# Mutating a minibinder against an acyl carrier protein

The target is an acyl carrier protein from Tistrella.

Target sequence: MTTTETWQRAISDWIVENYRRRHGGDPGPVDLDTDIIESRILDSLSIMNFVAFLEELVEREIDIAKIDIENMRTIRRIRDGVLGEVA

Starting binder: SKKKFVKKFLLLLEKISGVDVAEELEKMGIDEEKLIEALSKMPADDQEIVFDVLDAFIRDDLSPEEKEEIFNEAIKQLSDESVDELKKYLGQ

A model of the two together, with the target as the first chain:
């Protein structure tokens, strides 16, 4: 499994586990193109913690002031944009 | 620092919402810097309650009555110490 595929799985697992912790139960289907912000699968505090998770995953700081939130709406965009920029 | 985390949350909320958070707080009579001070002195569990209130106030289209209900429910859940911090910085 490639590093990108490993990160993609780690991201998906984190999102589901975070939702369970915050809201109980499962968030419903979360695929590569599910808008995790508009759907409120990640609320604002969750997104804050998610950025910290991404920092640990790529072992680099992510400057919130420079984040384009559109690159965080889906797992596909996170994989290709946020992680692609550091990989 | 606890202030750095609170400031980052407010910045992120602004990016997600597209709303000037400081301006919206001021319309409600809330000074952003005083809110940051109050939040920075709260335990993490109480901070999360307040963050969820802010998320609702900024991102949801709530009536004044709905905001009051959410605020009153949050006050019931917060520790007495955290309520005192909010009153110290926001109620006067």
């Amino acid at each position: 499994m490639t590093t990108t595929e490993t990160w993609q799985r780690a991201i998906s697992d984190w999102i589901v586990e975070n939702y369970r912790r915050r809201h109980g139960g499962d968030p419903g289907p979360v695929d590569l193109d599910t808008d995790i912000i508009e759907s409120r699968i990640l609320d604002s505090l969750s997104i804050m913690n998610f950025v910290a998770f991404l920092e640990e995953l790529v072992e680099r700081e992510i400057d919130i002031a420079k984040i384009d939130i559109e690159n965080m709406r889906t797992i596909r965009r996170i994989r290709d944009g946020v992680l692609g920029e550091v990989a | 620092s606890k202030k750095k985390f609170v400031k980052k949350f407010l910045l992120l909320l602004e990016k997600i919402s597209g709303v000037d958070v400081a301006e919206e707080l001021e319309k409600m009579g809330i000074d952003e810097e005083k809110l940051i001070e109050a939040l920075s002195k709260m335990p993490a569990d109480d901070q999360e309650i307040v963050f969820d209130v802010l998320d609702a106030f900024i991102r949801d289209d709530l009536s004044p009555e709905e905001k009051e209900e959410i605020f009153n429910e949050a006050i019931k859940q917060l520790s007495d110490e955290s309520v005192d911090e909010l009153k110290k910085y926001l109620g006067q």

All structures and binding effects here are model predictions, and experiments might show something different.

## Round 1: F5R

With F5R included, the binder is predicted to outbind the starting design. In the binder's first helix, F5 lies against target L45 and M48. Arginine keeps only M48. Elsewhere on the binder, F51 shifts from L45 to M48, and K8 lets go of M48.

Arginine's long stem can still rest on methionine, while its charged tip may suit the edge of the interface better than a ring does. The repacking could also contribute. F5R is carried forward, and this design becomes the reference, the best so far.

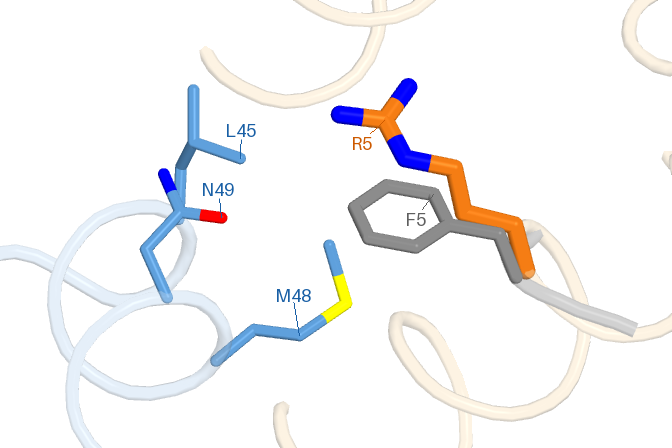
F5R beside target L45, M48 and N49, with the old side chain gray, the new one orange and target residues blue. Only one of the repeated predictions is pictured each time, with dashes for its possible hydrogen bonds; some don't hold up in repeat predictions, and the text doesn't count them.

## Round 2: D60N

Predicted binding under D60N is impaired. D60, in a binder loop, forms a salt bridge with target R40. Asparagine has nearly the same shape but no charge, and offers only a hydrogen bond. Binder R59 also trades its hydrogen bond to target S44 for one to the backbone of I37. A neutral partner seems a poor substitute opposite R40, and D60 stays.

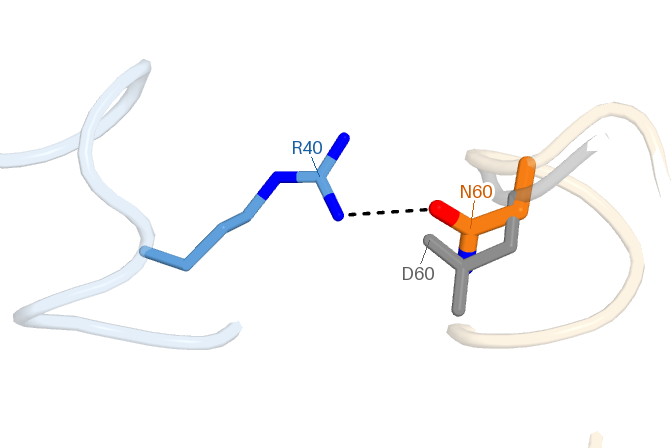
D60N with target R40.

## Round 3: E48K

Binding after E48K is computed to be greatly reduced. E48, in the binder's fourth helix, rests against target L45. Lysine does too, and binder F51 even regains L45, so the contacts do not explain the loss. Charge reversal is the natural suspect, and the reference keeps its glutamate.

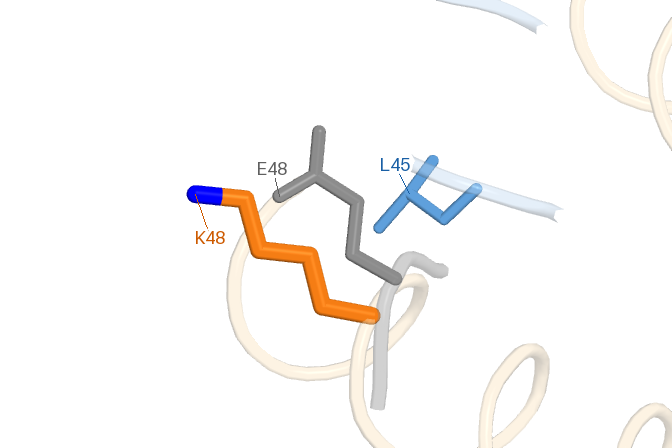
E48K with target L45.

## Round 4: E48L

E48L, compared with the reference, comes out far worse in the prediction. Leucine keeps the contact with target L45. Binder K4 and K8 gain salt bridges to target E61 and E55, respectively, and binder K15 reaches I64. Meanwhile, binder F9 loses L45, and R59 loses a backbone hydrogen bond with target R40.

A hydrophobic neighbor for L45 sounds attractive, but like lysine it removes a negative charge, which may matter more. The mutation is dropped.

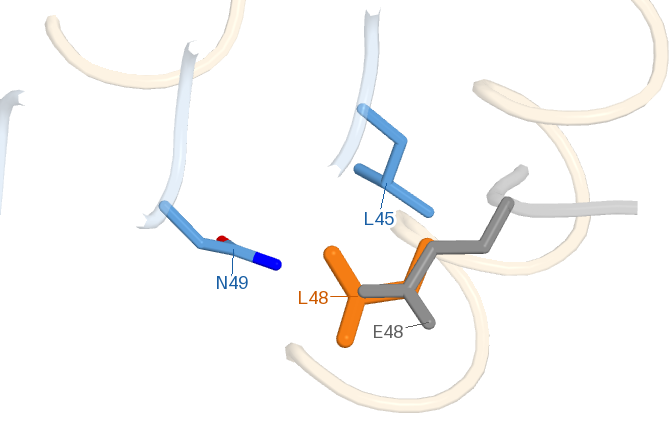
E48L with target L45 and N49.

## Round 5: F9I

Note that F9I sharply weakens predicted affinity. F9, in the binder's first helix, covers target S44, L45 and M48, and isoleucine touches the same residues. Around it, however, binder L11 loses target I64, F51 loses M48, and D55 no longer packs against S44. New contacts, including a salt bridge from binder E48 to target R22, do not compensate.

A smaller, branched side chain probably cannot fill the space of the flat ring, so the surrounding packing shifts. F9 is retained.

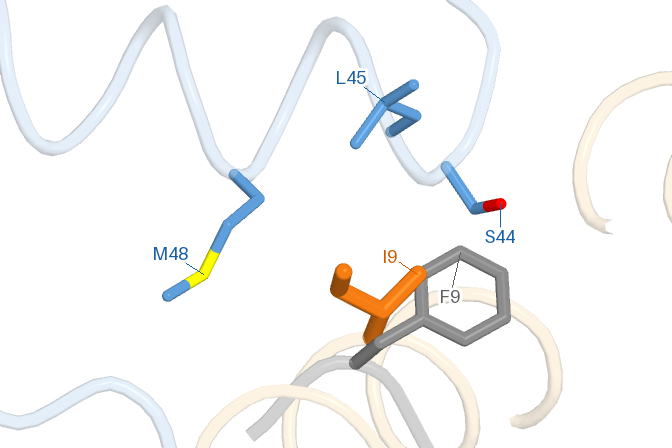
F9I with target S44, L45 and M48.

## Round 6: R59A

R59A is worth a look: it impairs modelled binding. At the end of the binder's fourth helix, R59 lies along target R40, makes a backbone hydrogen bond with it, and hydrogen-bonds to S44. Alanine hardly reaches R40. Binder D55 gains a salt bridge to R40, but also comes close to the negative target D43.

Removing one of a pair of nearby positive charges might look helpful, yet the arginine's packing and hydrogen bonds apparently outweigh the repulsion. R59 stays.

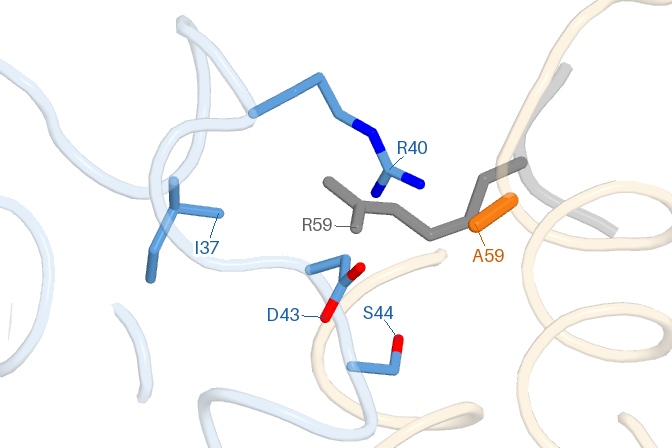
R59A with target I37, R40, D43 and S44.

## Round 7: D52N

As long as it carries D52N, the binder is expected to fall far short of the reference. D52, in the fourth helix, forms a salt bridge with target R22 while sitting near the like-charged D43. Asparagine only grazes R22, D43 and L45. Binder F51 also loses target M48, and R59 switches its hydrogen bond from S44 to the I37 backbone.

Neutralizing this position removes both an attraction and a repulsion, and the attraction to R22 seems to count for much more. The aspartate is kept.

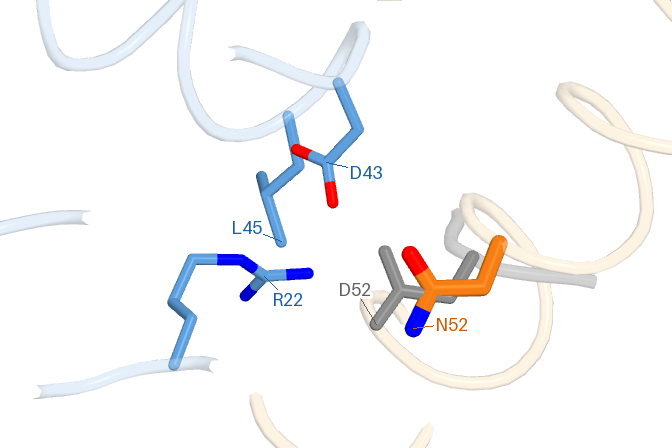
D52N with target R22, D43 and L45.

## Round 8: K8A

Under K8A, predicted binding is essentially preserved. K8, in the binder's first helix, leans on target I64, whereas alanine just brushes I64 and M48. The lysine's contact therefore appears to contribute little: touching the target does not make a residue essential. With no gain, the reference is unchanged.

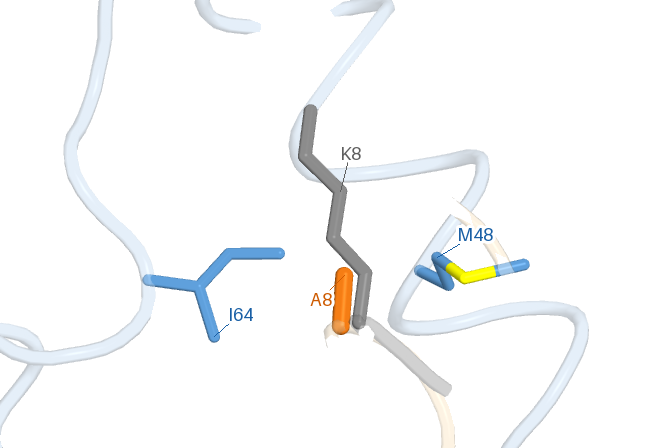
K8A with target M48 and I64.

## Round 9: D60E

After D60E, modelled binding is greatly reduced. Glutamate keeps the binder loop's negative charge, but the salt bridge to target R40 dwindles to a marginal contact. Binder R59 also stops packing against R40.

Together with D60N, this suggests that the position needs both the charge and the reach of aspartate. An extra methylene may be enough to misplace the carboxylate. D60 again stays.

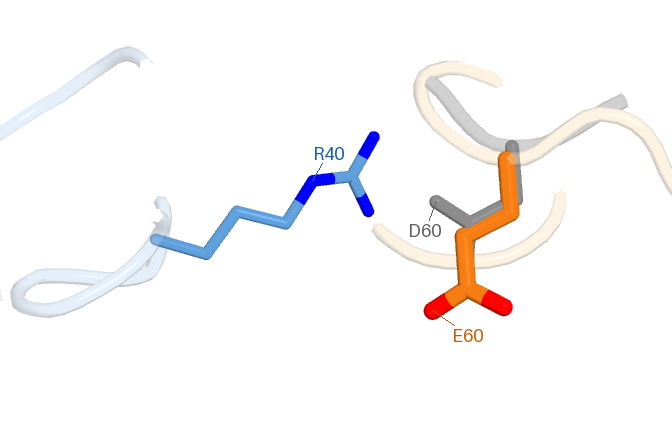
D60E with target R40.

## Round 10: E48G

Set E48G against the reference, and the prediction is far worse. Without a side chain, binder position 48 all but loses target L45. Glycine also tends to destabilize helices, which may add to the cost. What it shares with lysine and leucine, though, is the absence of a negative charge. It is not adopted.

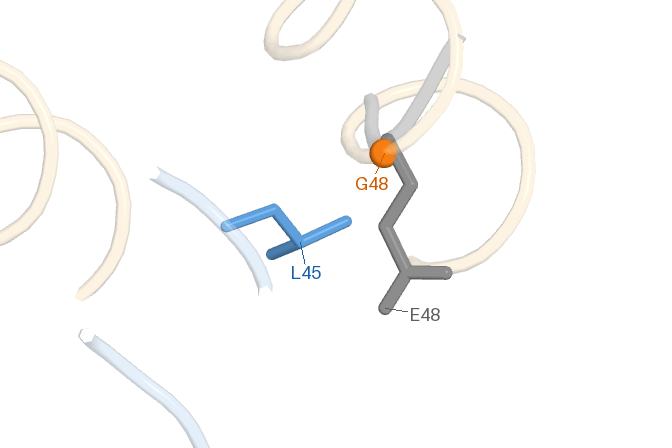
E48G with target L45.

## Round 11: I16M

I16M weakens computed affinity by a wide margin. I16, in the binder's first helix, fits against target S44, I47 and I69. Methionine keeps these and extends to I37 and D43, while binder R59 loses its hydrogen bond to S44.

A wider reach need not mean a better fit. The longer, more flexible chain may crowd the region around S44 that compact isoleucine fills comfortably. I16 is retained.

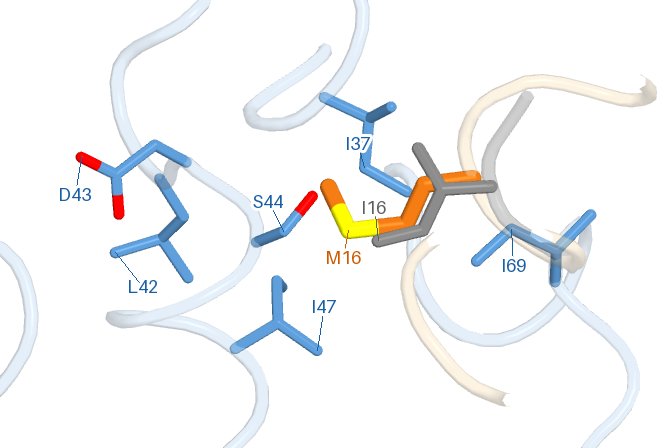
I16M with target I37, L42, D43, S44, I47 and I69.

## Round 12: E48D

E48D is worth a look: it improves modelled binding. Aspartate rests against target L45 just as glutamate does, so the contacts alone do not account for the gain.

Of the replacements tried at binder position 48, only this one keeps the negative charge, and only this one helps. The shorter side chain may place that charge better, perhaps relative to target R22, although it shows no salt bridge. E48D joins F5R in the new reference.

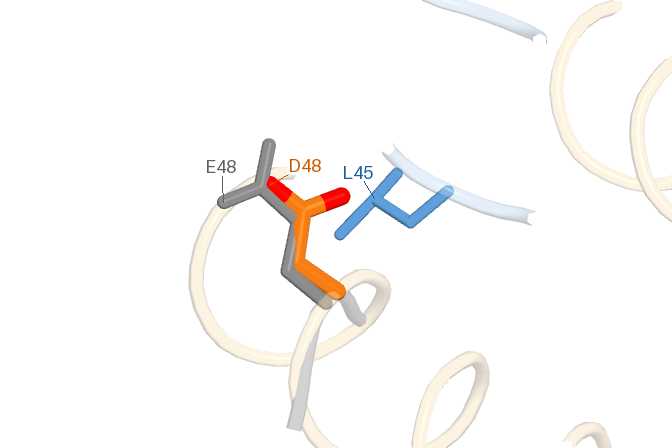
E48D with target L45.

## Round 13: Q77K

With Q77K, the binder is expected to track the reference closely. Position 77 sits in the binder's fifth helix, where neither glutamine nor lysine makes a lasting contact with the target. The added charge presumably lies too far from the interface to matter, and it is not carried forward.

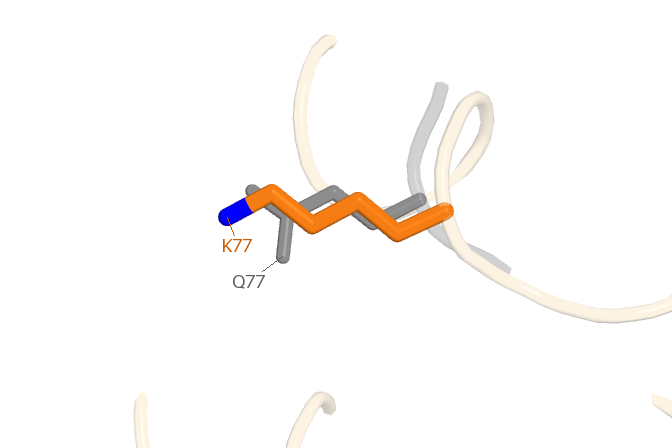
Q77K, with no target residue near enough to be drawn.

## Round 14: L12I

Predicted binding under L12I is about the same. L12, in the binder's first helix, sits on a hydrophobic patch formed by target I47, M48 and I64, and isoleucine covers the same patch. Binder D55 loses its hydrogen bond to the backbone of target S44, and R59 also loses its bond to S44, at no evident net cost. A similarly sized hydrophobic side chain seems sufficient here, but the reference keeps leucine.

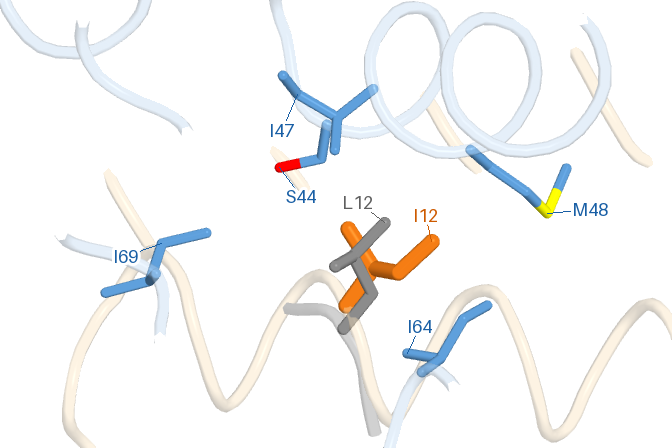
L12I with target S44, I47, M48, I64 and I69.

## Round 15: L12P

Binding after L12P drops steeply in the model. Proline keeps target I47 and I64 but loses M48. Along the same binder helix, R5 and F9 also lose M48, and K8 loses I64. New contacts from binder L13 to target S44 and from R59 to the I37 backbone do not make up for this.

Proline lacks the backbone NH that a helix needs, so it probably distorts the whole binding face. It is discarded.

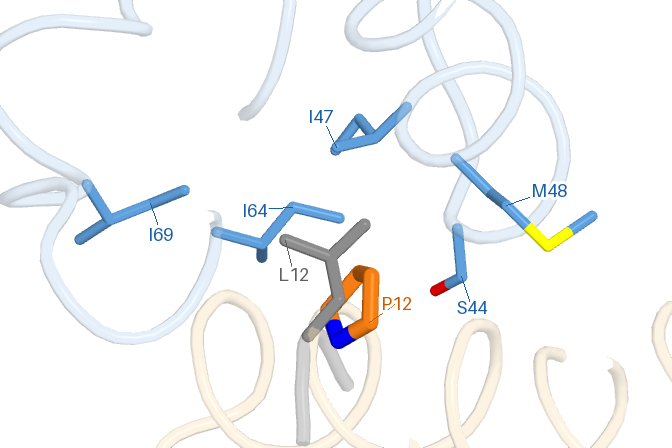
L12P with target S44, I47, M48, I64 and I69.

## Round 16: L12Q

For L12Q versus the reference, the computed outcome is far worse. Leucine's packing on target I47, M48 and I64 gives way to a complex that cannot be modelled with confidence, so no new contacts can be described.

Glutamine suits helices, but burying its polar amide against this patch is likely costly. Taken together, the variants suggest that binder position 12 must be both hydrophobic and compatible with a helix. L12 stays.

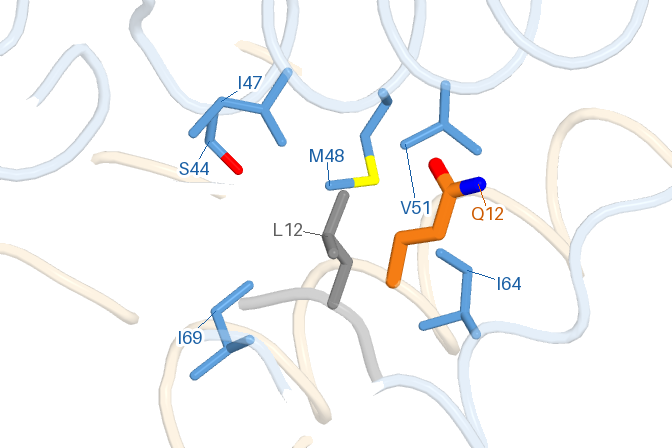
L12Q with target S44, I47, M48, V51, I64 and I69.

## Round 17: F51R

F51R greatly weakens predicted affinity. F51, in the binder's fourth helix, packs against target M48, and with arginine there the model finds no reliable binding arrangement.

The same substitution helps at binder position 5, also beside M48. Position 51 may be more enclosed, leaving a charged group no access to water, though the uncertain structure cannot confirm this. F51 is retained.

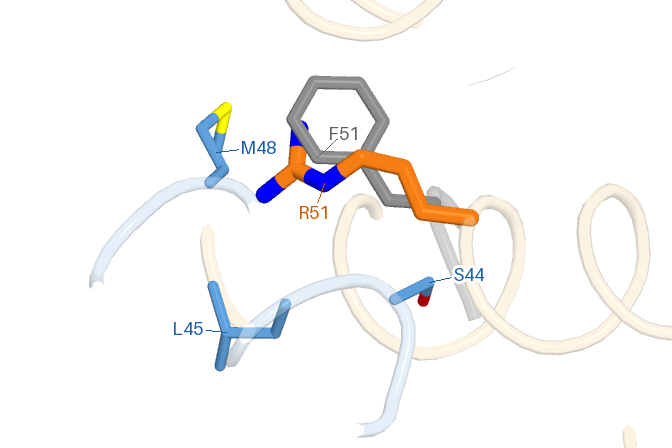
F51R with target S44, L45 and M48.

## The resulting design

The best design overall carries F5R/E48D. It is predicted to bind far better than the starting binder, and its interface is modelled with confidence.

Final binder: SKKKRVKKFLLLLEKISGVDVAEELEKMGIDEEKLIEALSKMPADDQDIVFDVLDAFIRDDLSPEEKEEIFNEAIKQLSDESVDELKKYLGQ

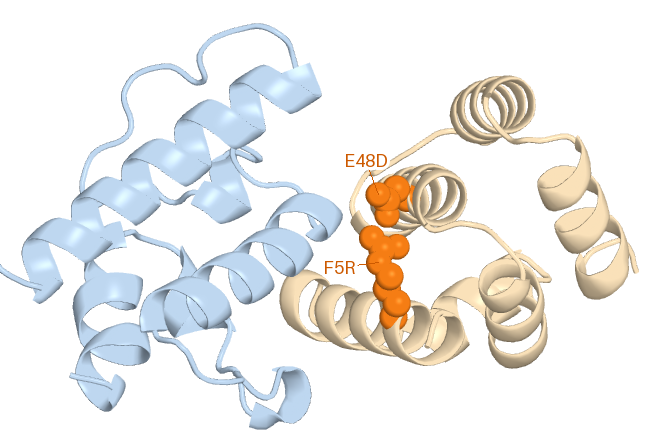
The whole final complex, with the target pale blue, the binder pale orange and the side chains that differ from the start as orange spheres.

## What this target wants

The predictions favor well-fitted hydrophobic side chains over target L45, I47, M48, I64 and I69. On the binder, that means phenylalanine at 9 and 51, leucine or isoleucine at 12, and isoleucine at 16. Position 5 does better with arginine than with phenylalanine. Binder L11 packs on target I64 and A65, K15 bonds to the backbone of A65 and I67, and D55 bonds to S44, but these positions are untested.

The predictions also favor short acidic side chains: binder D52 opposite target R22, D60 opposite R40, and D48 beside L45. Binder R59 is worth keeping despite its positive neighbor, while positions 8 and 77 tolerate the substitutions tried.

The changes they disfavor are removing the negative charge at 48, 52 or 60, lengthening the side chain at 16 or 60, shrinking the ring at 9, putting proline or glutamine at 12, and placing arginine at 51.